Editing a minibinder against an Acidobacteriota flavodoxin-like protein

The target is a flavodoxin-like domain-containing protein from an Acidobacteriota bacterium.

Target sequence: MAAHILQVAYYDTLQEIRAKMLEAAGYQVTSVLGNDNAMGLNGAVIATADLVVVGFSTPHSVRAAMVHWFKAHYPKIPVVALQFYGWEKFAEADVATLSEDPTIWLAEIASILKS

Starting binder sequence: QKDVFKAMKLIDLYFLKKMEPGIDASGYPSYPELKKDPEKTFKNARKFLKDFKKKAKKNPDLIKEVLEN

Predicted starting complex, target first:
Amino acid sequence: MAAHILQVAYYDTLQEIRAKMLEAAGYQVTSVLGNDNAMGLNGAVIATADLVVVGFSTPHSVRAAMVHWFKAHYPKIPVVALQFYGWEKFAEADVATLSEDPTIWLAEIASILKS
Amino acid sequence: QKDVFKAMKLIDLYFLKKMEPGIDASGYPSYPELKKDPEKTFKNARKFLKDFKKKAKKNPDLIKEVLEN
């Protein structure tokens, strides 16, 4: 019954802390490091995700490519991109939100999942 | 609580600057310690988060307390 979140992350320490924060908020979490590992997941596993979070600790082009891939292959799954405020753009993400405050990106995730 | 958020942010900024060295993060808060000694700042933030992770494994409510306070 818990919503299933797929986290794509780029640094293991941050992945682990963010996964624990998502779990504490009541979600089931599948976490992967890097775009290749995300794209290599079993398609049946990806299809069970209610939302994808794309992490921050890598160049913008890598994060934008991950968002694009998910929207192209799984267009019904909402994608939240974590960003640096003020100069990053994620035209294809359903939501782009600040990476620096977990209470903010957790609230955005909750808002999407309630709609 | 806010020290956890700051450590996570410092690590994000460390990697951002390292992977996109020409980027000017003028809209992002400047952290003097990251400018003065980025490797030491990264190592300290990582150690802080690894220590926090050990504590949270033993006390899962610690994550909720950090998020709520």
């Amino acid at each position: 019954m818990a919503a299933h979140i797929l986290q794509v992350a780029y640094y293991d320490t941050l992945q682990e802390i963010r996964a624990k924060m998502l779990e504490a908020a009541g979600y089931q979490v599948t976490s992967v490091l890097g775009n290749d590992n995300a794209m290599g997941l079993n398609g049946a596993v990806i299809a069970t995700a209610d939302l994808v979070v794309v992490g921050f600790s890598t160049p913008h082009s890598v994060r934008a490519a991950m968002v694009h891939w998910f929207k192209a292959h799984y267009p019904k799954i909402p994608v939240v991109a974590l960003q640096f405020y003020g100069w990053e753009k994620f035209a294809e993400a359903d939501v782009a939100t600040l990476s620096e405050d977990p209470t903010i990106w957790l609230a955005e995730i909750a808002s999407i999942l309630k709609s | 609580q806010k020290d956890v958020f700051k450590a996570m942010k410092l690590i994000d900024l460390y990697f951002l600057k390292k992977m996109e060295p020409g980027i000017d993060a003028s809209g992002y808060p400047s952290y003097p310690e990251l400018k003065k000694d980025p490797e030491k700042t990264f190592k300290n933030a990582r150690k802080f988060l690894k220590d926090f992770k050990k504590k949270a494994k033993k006390n899962p409510d610690l994550i909720k307390e950090v998020l709520e306070n």

All structures and binding effects described here are computed predictions, not measurements.

1. The first mutant puts phenylalanine in place of Tyr28 and serine in place of Phe42 in the binder. The old rings rest on the target's Phe84 and Tyr11, respectively. Predicted affinity falls sharply, and no reliable complex emerges. Losing the ring against Tyr11 is a plausible cause, though the two edits cannot be separated.

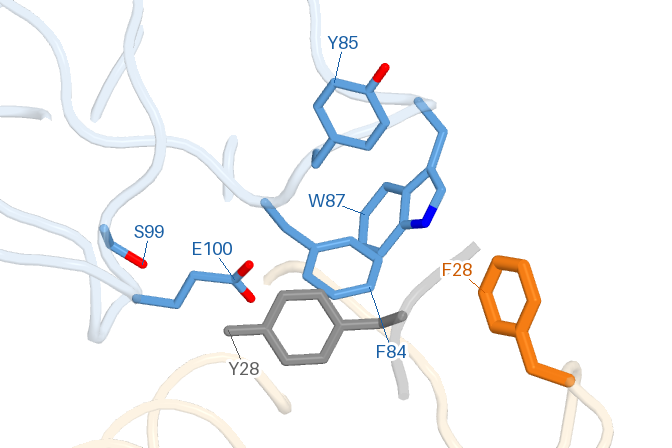
Phenylalanine in place of Tyr28, overlaid on the parent's pose near Phe84 and Tyr85, with the old side chain gray, the new one orange and target residues blue. Here and below, any dashes link polar atoms that lie close in one sampled model; the description keeps to bonds found in a majority of the models.

2. This mutant has histidine in place of Phe5 and glutamate in place of Asp12. Phe5 lies against the target's Met21, Pro102 and Thr103, while Asp12 pairs with Arg18, touches Phe56 and hydrogen-bonds to Ser57. The calculation strongly disfavors the change. The binder docks differently, with His5 at the target's Tyr11 and Ser57, and Glu12 beside Ile17 and Met21, still paired with Arg18. A hydrophobic anchor has probably been lost.

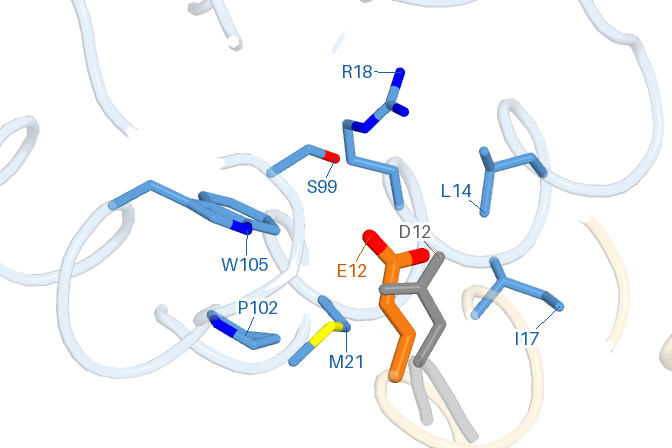
Glutamate in place of Asp12 near target Ile17, Arg18 and Met21, with the old binder overlaid on the new pose.

3. Aspartate goes in place of Met8, and tryptophan in place of Leu67. Met8 nestles among the target's Leu14, Ile17, Arg18, Met21 and Pro102; Leu67 meets Met21 and Leu106. Computed binding goes down steeply, leaving no dependable pose. Burying a charge in a largely nonpolar pocket is likely costly, and tryptophan may crowd its site.

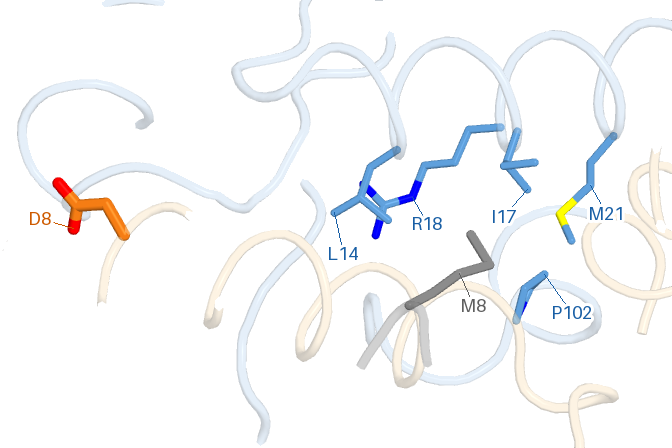
Aspartate in place of Met8, overlaid on the parent's pose among target Leu14, Ile17 and Met21.

4. Next come glutamine in place of Lys9, which forms a salt bridge with the target's Glu100, and serine in place of Asp24, which grazes the target's Trp87. The pair is predicted to be highly deleterious, and the binder's placement becomes uncertain. Removing the charge pair may contribute, but these few contacts hardly explain so large an effect.

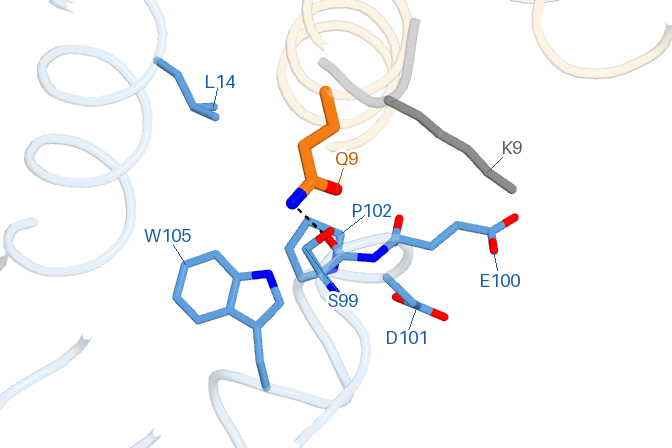
Glutamine in place of Lys9, near target Ser99, Glu100 and Pro102.

5. Here the binder takes tyrosine in place of Met19, which lies on the target's Thr58 and Pro59, and leucine in place of Ile23, which lies on its Trp87. Predicted affinity rises, and this mutant becomes the parent sequence. Both new residues keep the same partners, while the binder's Glu20 stops packing on Pro59. Aromatic rings often stack well on proline, but a better fit of leucine against Trp87 could equally be responsible.

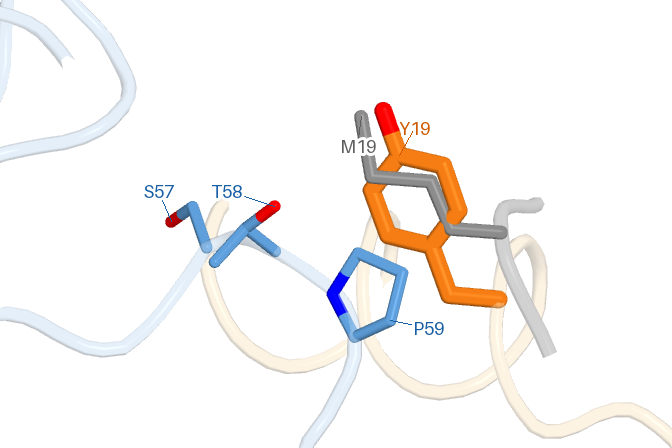
Tyrosine in place of Met19, beside target Ser57, Thr58 and Pro59.

6. The edits are asparagine in place of Phe5 and alanine in place of Leu67. The old side chains share the target's Met21, with Phe5 also covering Pro102 and Thr103, and Leu67 covering Leu106. The mutant is predicted to diminish binding greatly and yields no trustworthy pose. Two smaller residues probably leave this hydrophobic patch poorly covered.

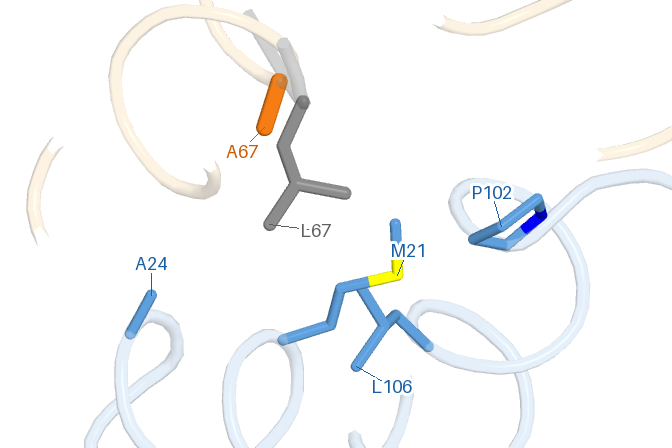
Alanine in place of Leu67, overlaid on the parent's pose near target Met21 and Leu106.

7. This mutant carries leucine in place of Ala25, which brushes the target's Trp87, and isoleucine in place of Lys53, which lies along its Glu16 and Ile17 and forms a salt bridge with Glu16. The combination is predicted to be beneficial and becomes the parent sequence. Leu25 finds no lasting partner, while Ile53 keeps the packing without the charge. The binder's Tyr28 now reaches the target's Tyr85, and its Lys57 reaches Lys20. Isoleucine may suit the nonpolar Ile17 better, although Leu25 could help by shaping its loop.

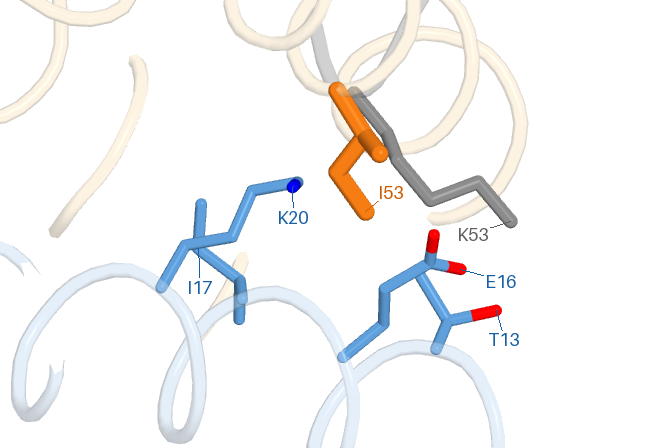
Isoleucine in place of Lys53, near target Glu16, Ile17 and Lys20.

8. Histidine goes in place of Met8, which sits among the target's Leu14, Ile17, Met21 and Pro102, and proline in place of Leu49, which touches its Thr13. Predicted affinity drops heavily, with no convincing docking. A polar ring probably fits the pocket badly, and proline may disrupt the binder's third helix.

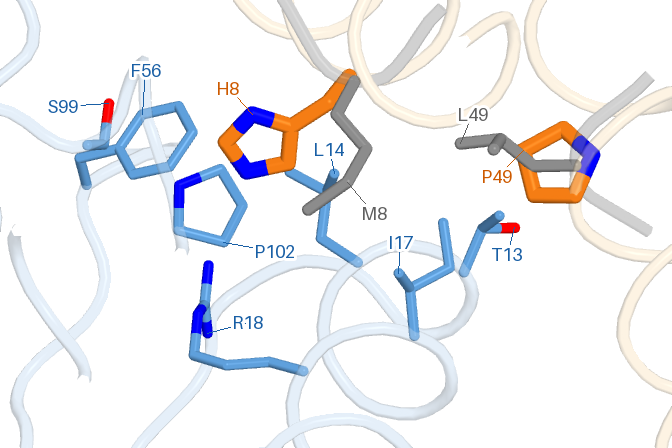
Histidine in place of Met8 and proline in place of Leu49, near target Thr13, Leu14 and Ile17.

9. Now the binder has glutamate in place of Lys9, which contacts the target's Phe84 and Glu100, and serine in place of Leu49, its contact with Thr13. The calculation disfavors this mutant. Both new side chains only skim the target, although the binder's Leu23 gains contact with Tyr85 and its Tyr28 hydrogen-bonds to the Phe84 backbone. Repulsion from Glu100 and thinner packing on Thr13 are both plausible costs.

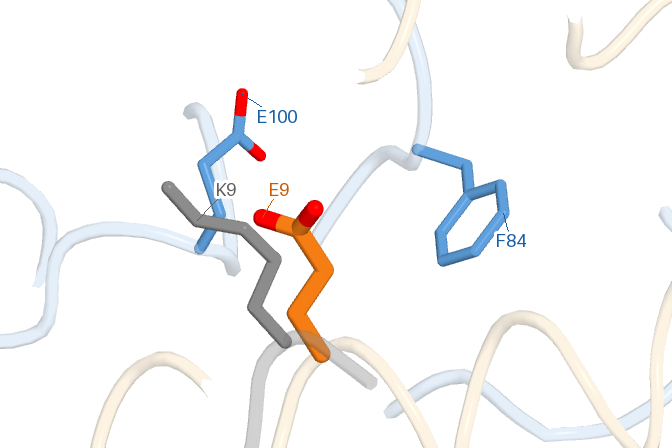
Glutamate in place of Lys9, beside target Phe84 and Glu100.

10. This mutant puts methionine in place of Leu16 and phenylalanine in place of Ile63. Leu16 meets the target's Phe56, Phe84 and Trp87; Ile63 meets Lys20, Met21 and Ala24. Computed binding goes down. Met16 misses Trp87, and Phe63 trades Ala24 for Ile17. The binder's Lys9 and Lys57 also lose their packing on Phe84 and Lys20, respectively. The bulkier ring at 63 may shift the binder against the target helix.

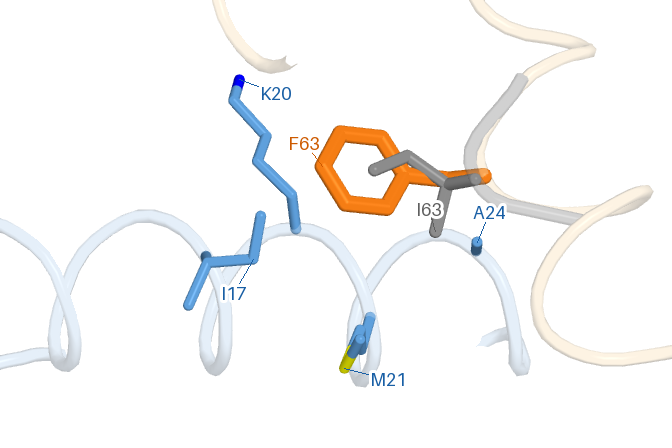
Phenylalanine in place of Ile63, near target Ile17, Lys20, Met21 and Ala24.

11. The binder receives methionine in place of Pro29, which scarcely reaches the target's Tyr85, and glycine in place of Leu67, which rests on Met21 and Leu106. These edits are predicted to diminish binding. Neither new residue holds a stable contact. Glycine leaves no side chain to cover the patch, and losing proline may loosen the binder's loop.

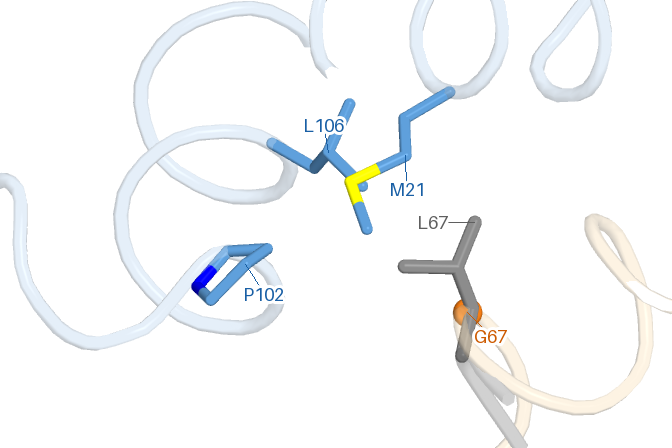
Glycine in place of Leu67, near target Met21, Pro102 and Leu106.

12. Leucine goes in place of Phe5, the partner of the target's Met21, Pro102 and Thr103, and glutamate in place of Asp12, which now engages Arg18, Phe56, Phe84 and Ser99. Predicted affinity falls. Leu5 retains only Pro102, and Glu12 keeps every partner except Phe84. The binder's Met8 loses Pro102 while Leu67 gains it, and Lys9 forms a salt bridge with Glu100. Leucine seems too small to stand in for the ring, though the longer acid may share the blame.

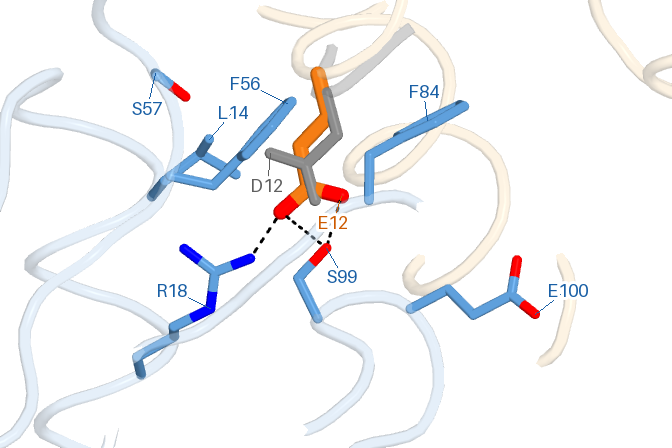
Glutamate in place of Asp12, near target Arg18, Phe56, Phe84 and Ser99.

13. The next edits are proline in place of Leu16, which sits against the target's Phe56, Phe84 and Trp87, and histidine in place of Leu23, also on Trp87. Computed binding goes down drastically, and no pose is credible. Proline likely distorts the binder's first helix, which supplies much of the interface, and histidine makes position 23 more polar.

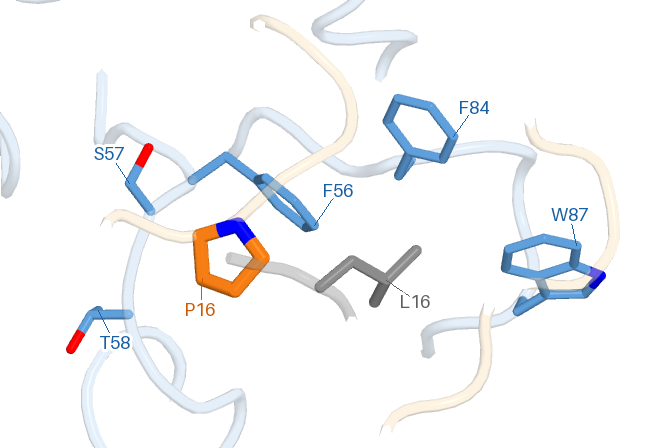
Proline in place of Leu16, overlaid on the parent's pose near target Phe56, Phe84 and Trp87.

14. This mutant has valine in place of Leu16, amid the same three target rings, and asparagine in place of Lys57, which pairs with the target's Glu16 and lies along Lys20. The result is predicted to be neutral, so the parent sequence stays. Val16 keeps Phe56 and Phe84 but loses Trp87, and Asn57 hydrogen-bonds to Lys20. The binder's Lys9 leaves Phe84, and its Asp12 loses the salt bridge with Arg18. These contacts appear dispensable or compensated here, so losing Trp87 probably does not by itself explain mutant 10.

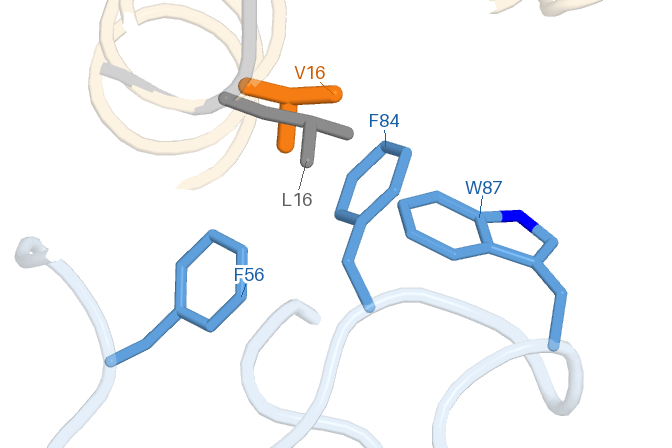
Valine in place of Leu16, among target Phe56, Phe84 and Trp87.

15. Glutamine goes in place of Phe5, which covers the target's Met21, Pro102 and Thr103, and methionine in place of Leu67, which touches Met21 and Leu106. The mutant is predicted to be deleterious. Gln5 keeps only Pro102, while Met67 adds the target's Ala24 and Ala25 and a backbone hydrogen bond to Thr103. The binder's Met8 trades Pro102 for Arg18, and its Val66 reaches Met21. The added contacts apparently cannot make up for the missing ring.

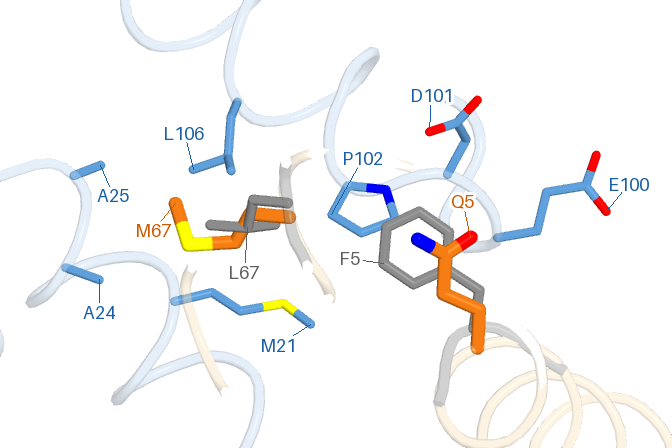
Methionine in place of Leu67 and glutamine in place of Phe5, near target Met21, Pro102 and Leu106.

16. Here the edits are histidine in place of Tyr28 and serine in place of Lys50. Tyr28 leans on the target's Phe84 and Tyr85 and hydrogen-bonds to Glu100; Lys50 just grazes Thr13. Predicted affinity is essentially unchanged, and the parent sequence is kept. His28 reproduces the tyrosine's contacts, and Ser50 remains peripheral. Either ring with a hydrogen-bond donor seems adequate at 28.

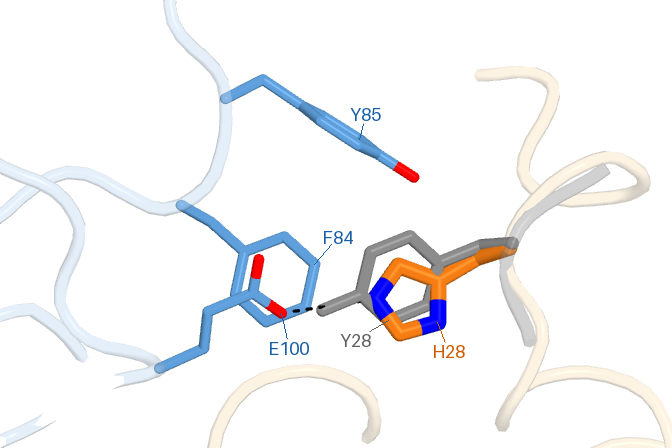
Histidine in place of Tyr28, beside target Phe84, Tyr85 and Glu100.

The best design is mutant 7, which carries Tyr19, Leu23, Leu25 and Ile53. It is predicted to bind far better than the starting binder, with a confidently modelled interface.

Final binder sequence: QKDVFKAMKLIDLYFLKKYEPGLDLSGYPSYPELKKDPEKTFKNARKFLKDFIKKAKKNPDLIKEVLEN

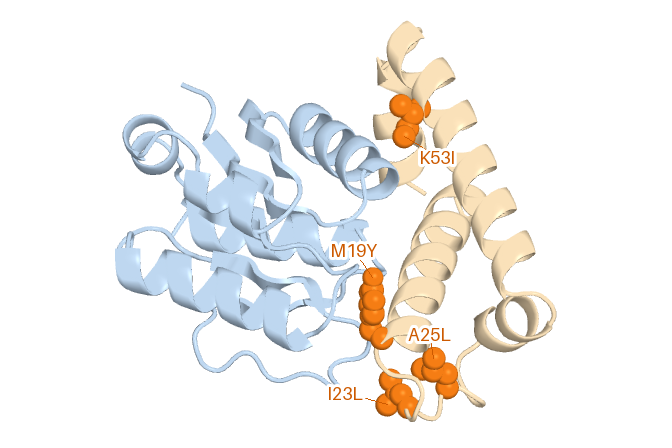
The whole final complex, with the target pale blue, the binder pale orange and side chains that differ from the start as orange spheres.

Because the edits come in pairs, preferences at single positions remain inferences. The predictions favor hydrophobic cover over the target's Leu14, Ile17, Met21, Pro102 and Leu106, supplied by the binder's Phe5, Met8, Ile63 and Leu67. Every mutant that replaces Phe5 fares worse. Around the target's Phe56, Phe84 and Trp87, they favor aliphatic residues at binder positions 16 and 23, with a hydrogen-bonding ring at 28 reaching Glu100. The favored design also sets Tyr19 on the target's Pro59, Phe42 on Tyr11, Leu49 on Thr13 and Ile53 on Ile17. Among charged residues, it keeps the binder's Lys9 near Glu100 and Asp12 near Arg18, while positions 50 and 57 appear tolerant.

The predictions argue against polar residues at binder positions 5 and 8, very small ones at 67, an acid facing the target's Glu100, and proline within the contacting helices.